# An antibody Fv against the nucleoid-associated protein DCW34_07700

Target, from an Erysipelotrichaceae bacterium: MDFGKLMEQASRMQESLGRLEDELNATVYEGSSNGLTVKINGKMECQEIHIPEEMMDDREMLEDVLRIAFNQASEKADEDRNSRIRSTAGGLGIPGLR

Starting antibody: VH: QVQLQESGPGLVKPSETLSLTCTVSGGSITDKKDHWGWIRQPPGKGLEWIGSIFHTRYLFYNPSLKSRVTISVDTSKNQFSLKMNSMTAADTAVYYCARVRRVSSERFPGSSSYYFDYWGQGTLVTVSS VL: QSALTQPPSVSGAPGQRVAISCTGSSAKGVRYGDAHWYQQLPRTAPKLLIYGAKKRPSGVPDRFSGSQSGTSASLVITGLQPEDEADYFCQSTRISNNVIVFGTGTKVTVL

Modelled complex:
Amino acid sequence: MDFGKLMEQASRMQESLGRLEDELNATVYEGSSNGLTVKINGKMECQEIHIPEEMMDDREMLEDVLRIAFNQASEKADEDRNSRIRSTAGGLGIPGLR
Amino acid sequence: QVQLQESGPGLVKPSETLSLTCTVSGGSITDKKDHWGWIRQPPGKGLEWIGSIFHTRYLFYNPSLKSRVTISVDTSKNQFSLKMNSMTAADTAVYYCARVRRVSSERFPGSSSYYFDYWGQGTLVTVSS
Amino acid sequence: QSALTQPPSVSGAPGQRVAISCTGSSAKGVRYGDAHWYQQLPRTAPKLLIYGAKKRPSGVPDRFSGSQSGTSASLVITGLQPEDEADYFCQSTRISNNVIVFGTGTKVTVL
């Protein structure tokens, strides 16, 4: 294995992962249940919570629906991160990194 | 005491839509504490939750069925209904409607647990050409 | 495709005690709320026996009791009667998404 080629591969990987991270941080993922929505970005920072006024009548259901919406948004962010990581690793030609 | 009765066709052709209605008597479908759900049971097998409706408007579906299922309410008839598209032989089952109730968890105070205290008698739906 | 695991069958003589377990896997980061229990006699609809882990609805004999610890719930039948021969299902709610999940079912045989 040529050491110079290995170092070049590592450098390209670092640049690609840095760009990936920037793209994920700028991406917004939405979860929803029954009109309640939660938006997070790829850093898992909450961008928005919208609660329909009528849901304020049943606190326990509101708590359940909020949890559902948040976990749905989180799952979407995680799936997108994993998908992009696999694509980035595949594009760099690193065997077994998928 | 609340009673539930399923009604609808017992035979559905493959790829067609199942439509079932549950008629509630002995109480109002709009009672704030009462919620309504559908459960099915393939012959000789276990129970599978299909979906529920809360406060006649908030819908929760089994994720494995969500793309094919719609639950609706007709408050003037004191009924709620199930519509399931794209039926296959795997959907052959006894379909139950049931009342859904909530109980707070002592172990997890910020979440609720849901159970079915009254059930209809069930209606067998067979999917066959 | 989460299911709550129950033994396929248990048996006992009249007057004896039987216990049915209901186990969800928390090792995969999956958590369940309090368990509920249903009795299903042959060719009939399920009937609620226990809700909220241990609460008994009016009309259910006190020989049926429930308990829950960690990821496991238990239904106990004491003073087993011939009419208790039935299928028994546990049921819970996945906390992360409120999906309602039934157990695999247990046939109780009275010897």

The site is a largely helical stretch from Glu54 to Asn71, together with the loop residue Asn34. It mixes acidic side chains, including Asp58, Glu60 and Asp64, with hydrophobic Met55, Met61, Val65 and Ile68 and basic Arg67.

Antibody residues carry H: for the heavy chain or L: for the light, and unprefixed residues are the target's. Numbering is sequential along each chain. Every structure here, and every gain, loss or tie, is a computational estimate rather than a measurement.

## Backbone and side-chain hydrogen bonds

The first mutant, L:I95V, shortens a CDR-L3 residue whose backbone hydrogen-bonds to Arg67. The swap is predicted to leave the antibody binding about as tightly. Valine keeps the bond, which belongs to the main chain.

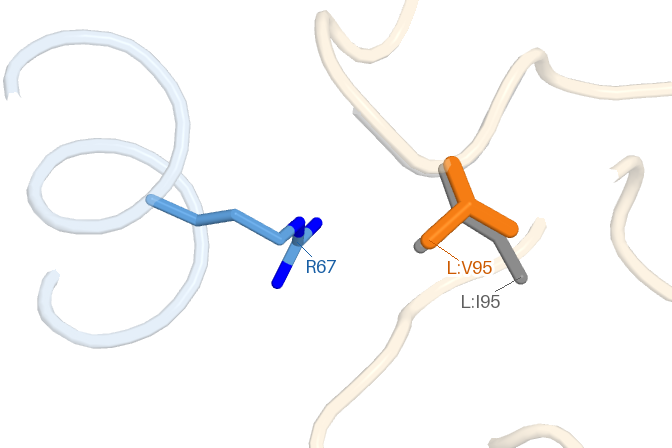
L:I95V beside Arg67, with the old side chain gray, the new one orange and the target blue. Dashes in these pictures mark polar contacts in a single prediction; the discussion ignores those that don't recur across predictions.

H:D31N removes a negative charge from CDR-H1, where H:Asp31 has no stable contact with the target. With this swap, computed affinity is preserved. Asparagine makes no lasting contact either, so the position seems to lie outside the interface.

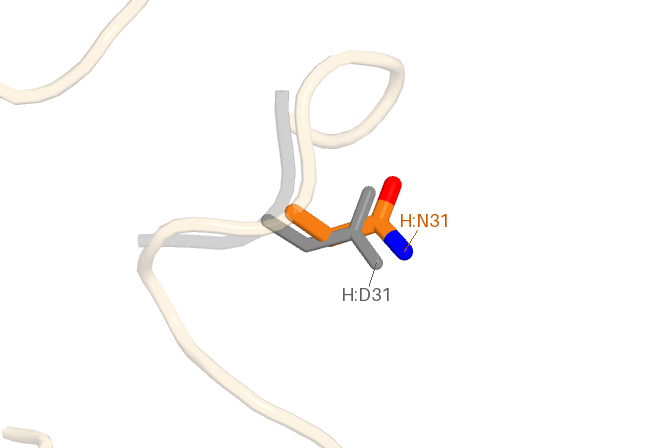
H:D31N, with no target residue near enough to draw.

H:Y114E replaces a CDR-H3 tyrosine that hydrogen-bonds to Asp64. Checked in silico, it looks like a wash. Glutamate puts a like charge near Asp64, H:Arg102 lets go of Glu60, and L:Asn98 no longer rests against Asp64. The contacts do not explain why this is tolerated.

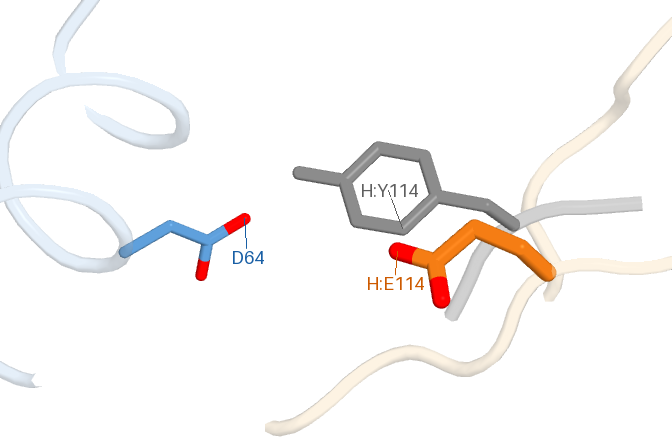
H:Y114E beside Asp64.

In CDR-H2, H:L59R changes a leucine whose backbone bonds to Asn34. The swap is worth a look because it adds a charge without moving predicted binding. Arginine makes the same backbone bond, which probably matters more than the side chain.

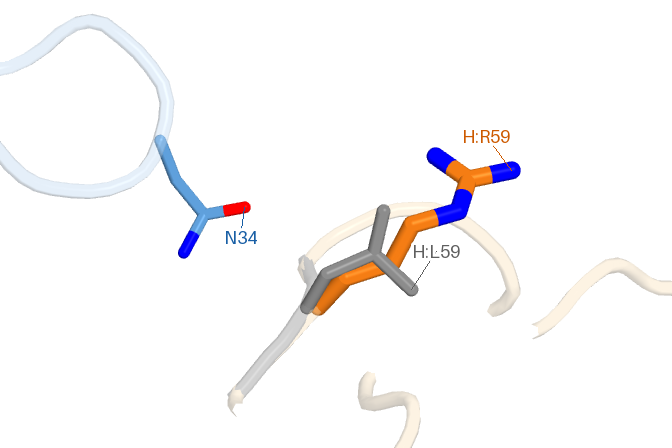
H:L59R beside Asn34.

The next mutant combines H:Y58W, H:L59F, H:F60L and H:S111A. H:Tyr58 lies against Asn34, Met55 and Met61, H:Leu59 bonds to Asn34, H:Phe60 covers Val65 and Ile68, and H:Ser111 in CDR-H3 grazes Asp64 and Arg67. The antibody is expected to bind about as tightly. Tryptophan adds contact with Glu54, leucine loses Val65, and the other two positions behave as before. A gain may offset a loss.

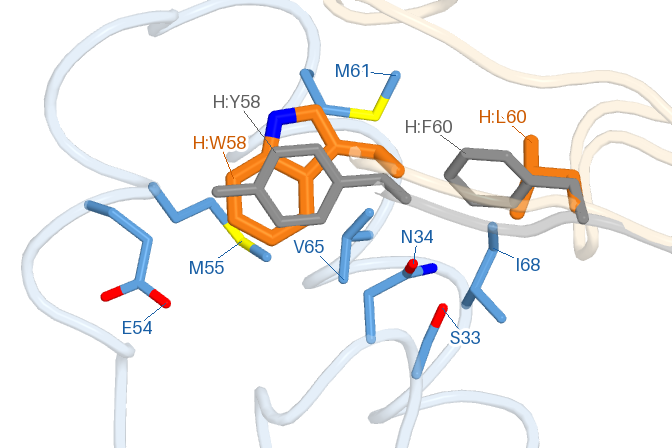
H:Y58W and H:F60L among Asn34, Glu54, Met55, Met61, Val65 and Ile68.

## CDR-H3 and the residues around Glu60

Still on the starting design, H:R102F replaces an arginine that forms salt bridges with Asp58 and Glu60 and leans on the latter. Where this swap is made, predicted affinity slips. Phenylalanine only brushes Glu60, and the likely cost is that its nonpolar ring offers neither carboxylate a partner.

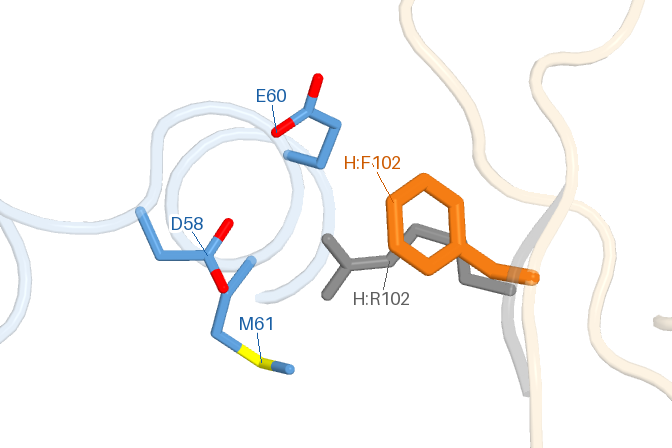
H:R102F with Asp58, Glu60 and Met61.

H:S104R replaces a nearby serine that scarcely reaches Glu60. In silico, it looks like an upgrade, and this mutant becomes the best design so far. Arginine forms salt bridges with Glu60, Glu63 and Asp64, lies along Glu60 and hydrogen-bonds to its backbone. H:Ser111 gains a bond to Arg67 and the H:Ser112 backbone one to Asp64, while L:Asn98 loses its bond to Asp64. A long cation reaching several acids apparently outweighs any repulsion from nearby Arg59.

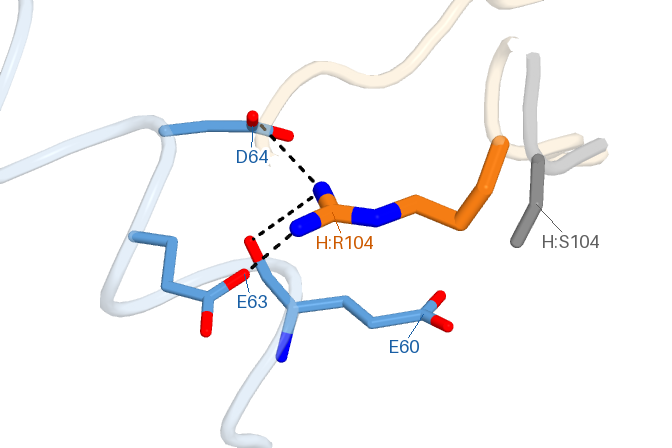
H:S104R with Glu60, Glu63 and Asp64.

## CDR-H2 and the hydrophobic patch

With H:Arg104 carried forward, H:F54W enlarges a ring that rests on Met61. The instructive result is that modelled binding hardly moves. Tryptophan also rests on Met61, and its extra surface finds no new partner.

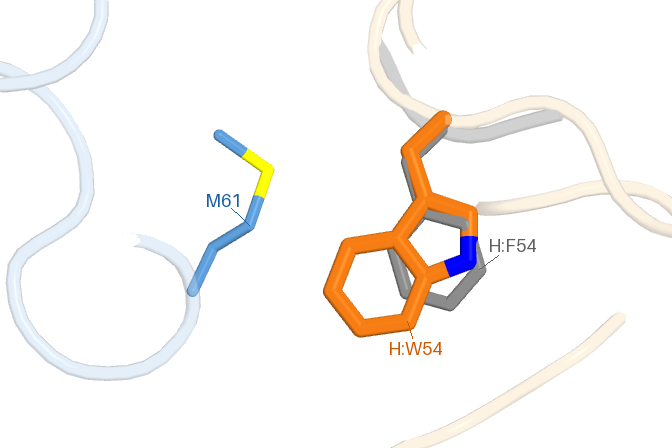
H:F54W beside Met61.

H:F54I exchanges that same ring on Met61 for a branched aliphatic side chain. The predicted grip is about as tight. Isoleucine keeps the contact, though H:Arg102 stops packing against Glu60. The flexible methionine seems to accept varied hydrophobic shapes.

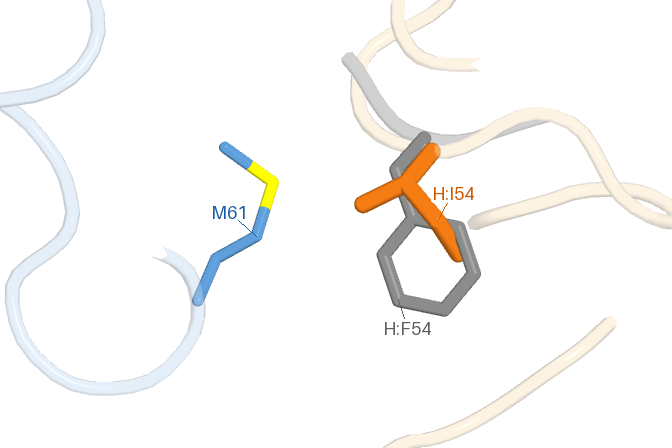
H:F54I beside Met61.

H:R57E, H:F60I, H:G110D and H:S111F come together. H:Arg57 pairs with Glu54, H:Phe60 covers Val65 and Ile68, and both H:Ser111 and the H:Gly110 backbone bond to Arg67. With these swaps, computed affinity falls sharply. The antibody cannot be placed reliably on the target, so the new contacts are unknown. Adding two acids against an acidic site is a plausible cause, but no single swap can be blamed.

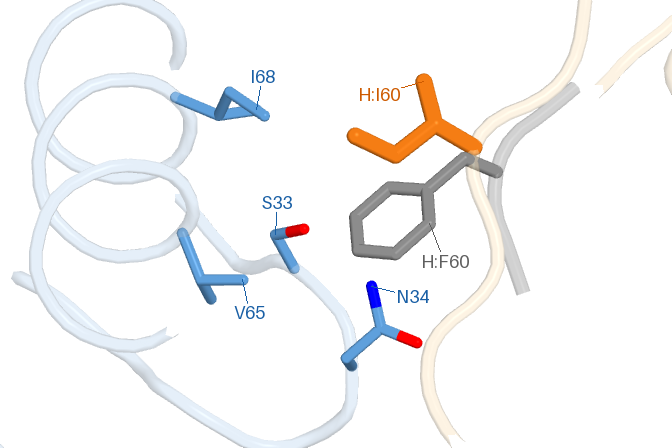
H:F60I with Ser33, Asn34, Val65 and Ile68.

H:F60Y adds a hydroxyl to the ring over Val65 and Ile68. Checked computationally, it looks like a downgrade. Tyrosine keeps both contacts, but packing is lost between H:Arg102 and Glu60 and between L:Asn98 and Asp64. Perhaps the polar group suits this hydrophobic spot poorly and shifts the interface.

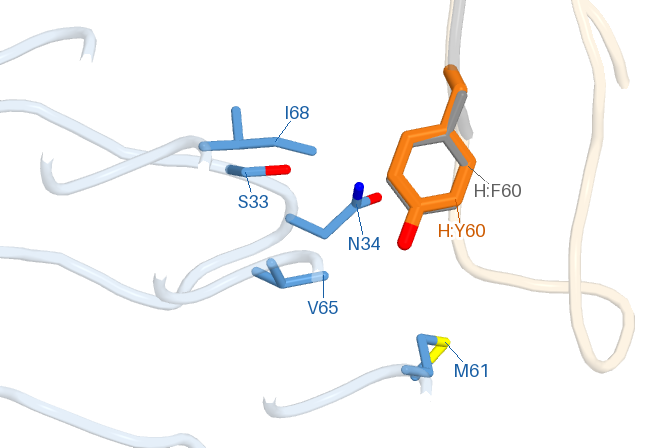
H:F60Y with Ser33, Asn34, Met61, Val65 and Ile68.

## Both chains along the target helix

Another mutant carries H:L59N, H:F60N, H:R102K and L:S96Y. The old heavy-chain residues engage Asn34, the Val65 and Ile68 patch, and the Asp58 and Glu60 pair, respectively, while the L:Ser96 backbone bonds to Asn71. The set deserves a look because it impairs predicted binding. Both backbone bonds survive, lysine keeps the salt bridges, and tyrosine adds contacts with Asn71. H:Asn60, however, holds nothing steadily, making lost hydrophobic packing the leading suspect, though it is not isolated.

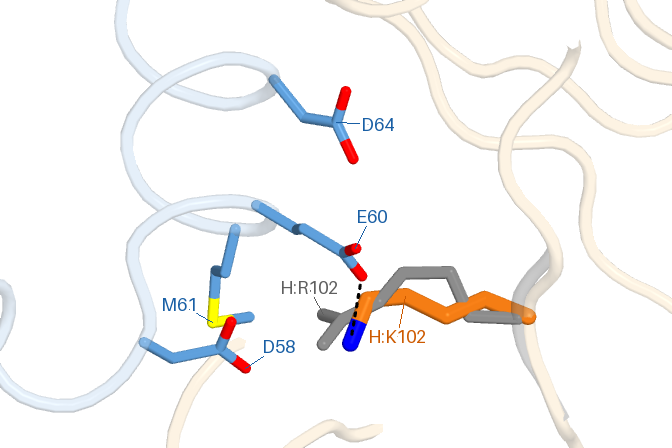
H:R102K with Asp58, Glu60, Met61 and Asp64.

Next come H:F54S, H:S112D, L:I95A and L:N98E. H:Phe54 rests on Met61, H:Ser112 bonds to Asp64, and both light-chain residues bond to Arg67, with L:Asn98 also touching Asp64 and Ile68. The antibody is predicted to bind far less tightly. Serine hardly reaches Met61, H:Asp112 has no stable partner, and alanine keeps only the backbone bond. L:Glu98 pairs with Arg67 but sits near acidic Asp64. H:His55 also gives up Asp58 and Met61, which H:Thr56 and H:His35 pick up. Lost packing and repulsion around Asp64 may both contribute.

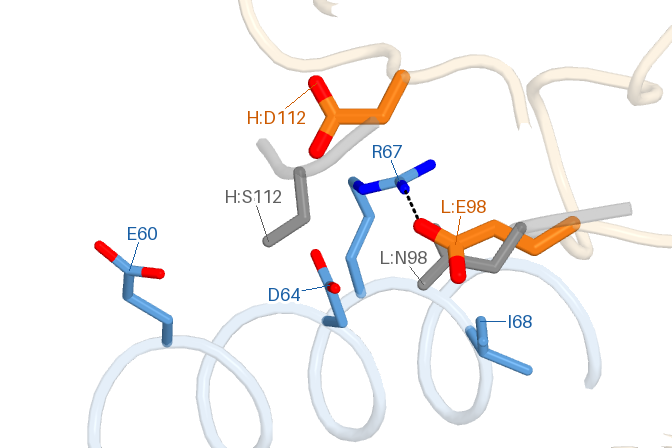
L:N98E and H:S112D with Glu60, Asp64, Arg67 and Ile68.

H:R57K, H:S111A, L:G33L and L:N98G also come together. H:Arg57 pairs with and lies against Glu54, H:Ser111 bonds to Arg67, L:Gly33 in CDR-L1 has no stable contact, and L:Asn98 engages Asp64, Arg67 and Ile68. Here predicted affinity climbs, and all four swaps join the best design so far. Lysine keeps the salt bridge, alanine grazes Asp64 and Arg67, leucine finds no steady partner, and glycine just brushes Ile68. H:Phe60 loses its packing with Ile68, as does H:Arg102 with Glu60. These contacts do not explain the gain, and no one swap can take the credit.

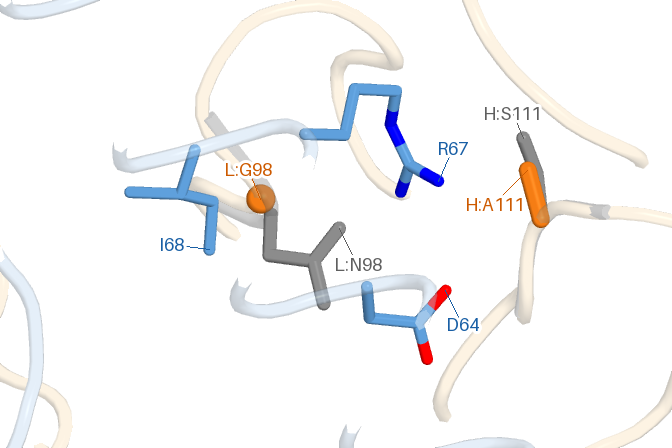
L:N98G and H:S111A with Asp64, Arg67 and Ile68.

## From Asp58 to Asn71

On this new background, H:R102Y replaces the arginine bridging Asp58 and Glu60. In silico, it looks like a wash. Tyrosine lies against Glu60 and hydrogen-bonds to it. Its hydroxyl may supply what phenylalanine lacks, although H:Arg104, absent from that earlier mutant, may also make this charge dispensable.

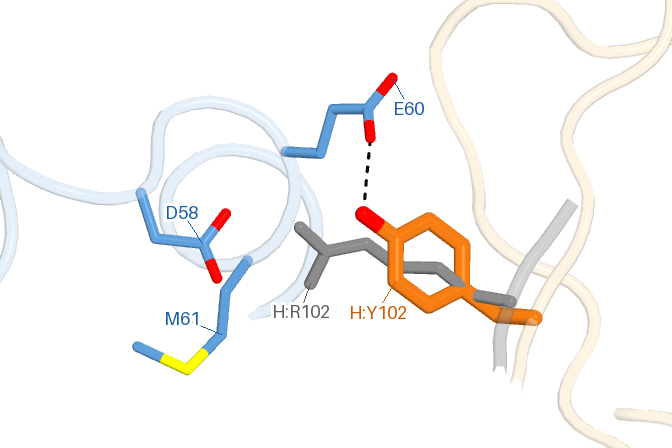
H:R102Y with Asp58, Glu60 and Met61.

The following mutant joins H:H55K, H:Y58N, H:L59Q and H:G110R. H:His55 touches Asp58 and Met61, H:Tyr58 covers Asn34, Met55 and Met61, and the backbones of H:Leu59 and H:Gly110 bond to Asn34 and Arg67, respectively. It merits attention because it greatly impairs modelled binding. Lysine pairs with Asp58, and asparagine and glutamine stay on Asn34, but these positions lose their methionine contacts. H:Arg110 loses the Arg67 bond and lies on Glu63, near positive Arg59, while H:Lys57 releases Glu54. Uncovering the methionines and replacing a flexible glycine are both plausible causes.

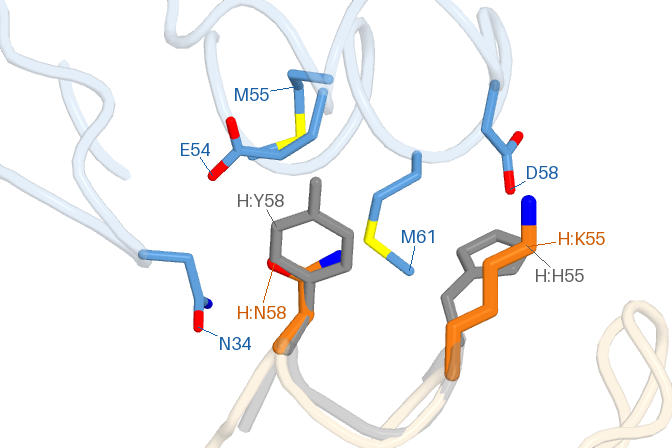
H:Y58N and H:H55K with Asn34, Glu54, Met55, Asp58 and Met61.

L:S96R lengthens the CDR-L3 residue whose backbone bonds to Asn71. The antibody is expected to bind about as tightly. Arginine keeps that bond, rests on Asn71 and forms a salt bridge with Glu75. H:Gly110 loses its bond to Arg67, which may cancel the benefit.

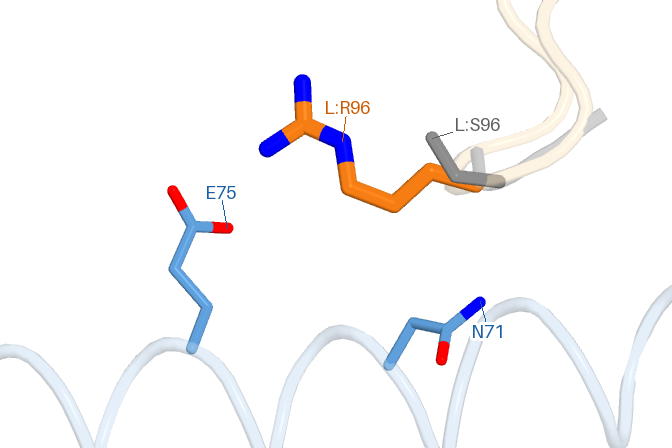
L:S96R with Asn71 and Glu75.

H:A111P replaces the CDR-H3 alanine that grazes Asp64 and Arg67. Where it is made, computed affinity slips. Proline presses against Arg67, but H:Gly110 loses its bond there. H:Arg104 trades its Asp64 salt bridge for one with Glu60 and loses its bond to the Glu60 backbone. Proline's rigid ring probably reshapes the loop.

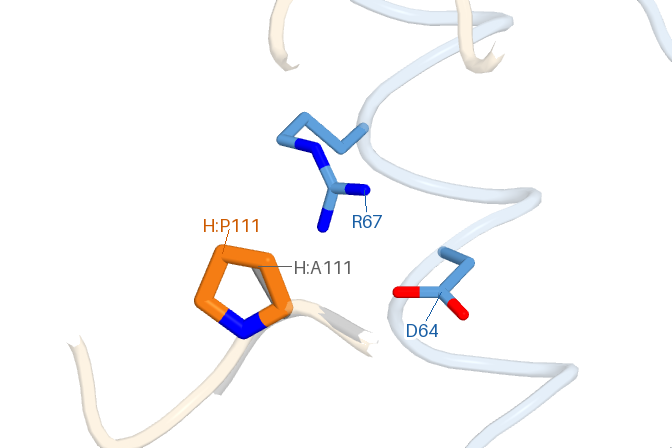
H:A111P with Asp64 and Arg67.

## What the target asks of a binder

The best design overall carries H:R57K, H:S104R, H:S111A, L:G33L and L:N98G, and is predicted to bind far better than the start.

Its sequence: VH: QVQLQESGPGLVKPSETLSLTCTVSGGSITDKKDHWGWIRQPPGKGLEWIGSIFHTKYLFYNPSLKSRVTISVDTSKNQFSLKMNSMTAADTAVYYCARVRRVRSERFPGASSYYFDYWGQGTLVTVSS VL: QSALTQPPSVSGAPGQRVAISCTGSSAKGVRYLDAHWYQQLPRTAPKLLIYGAKKRPSGVPDRFSGSQSGTSASLVITGLQPEDEADYFCQSTRISNGVIVFGTGTKVTVL

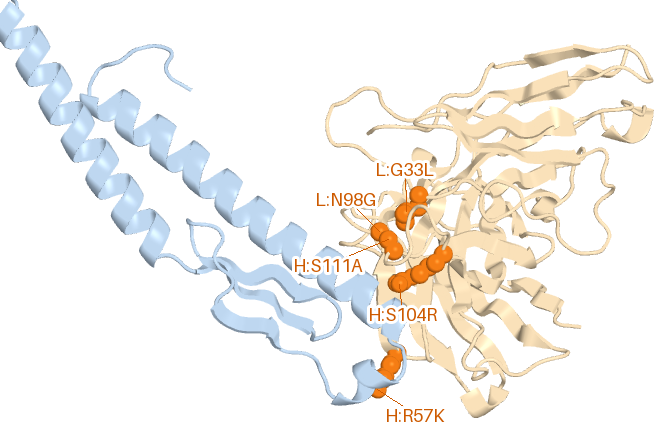
The final complex, with the target pale blue, the antibody pale orange and the changed side chains as orange spheres.

The predictions favor a CDR-H3 that meets the acidic helix with positive charge and hydrogen-bond donors. The clearest case is H:Arg104, reaching Glu60, Glu63 and Asp64. H:102 suits arginine, or tyrosine in the later background, while H:Ser112 gives Asp64 a small polar partner.

They also favor hydrophobic cover from CDR-H2: a sizeable nonpolar residue at H:54, rings at H:55 and H:58 against the methionines, and phenylalanine at H:60 over Val65. A cation at H:57 pairs with Glu54. H:59, L:95 and L:96 bond through their backbones and tolerate the single swaps tried.

The predictions argue against polar side chains at H:60, phenylalanine at H:102 and proline at H:111. Less certainly, since the evidence comes from combined swaps, they discourage small polar residues over the methionines, replacing H:Gly110, and new acids at H:57, H:112 or L:98.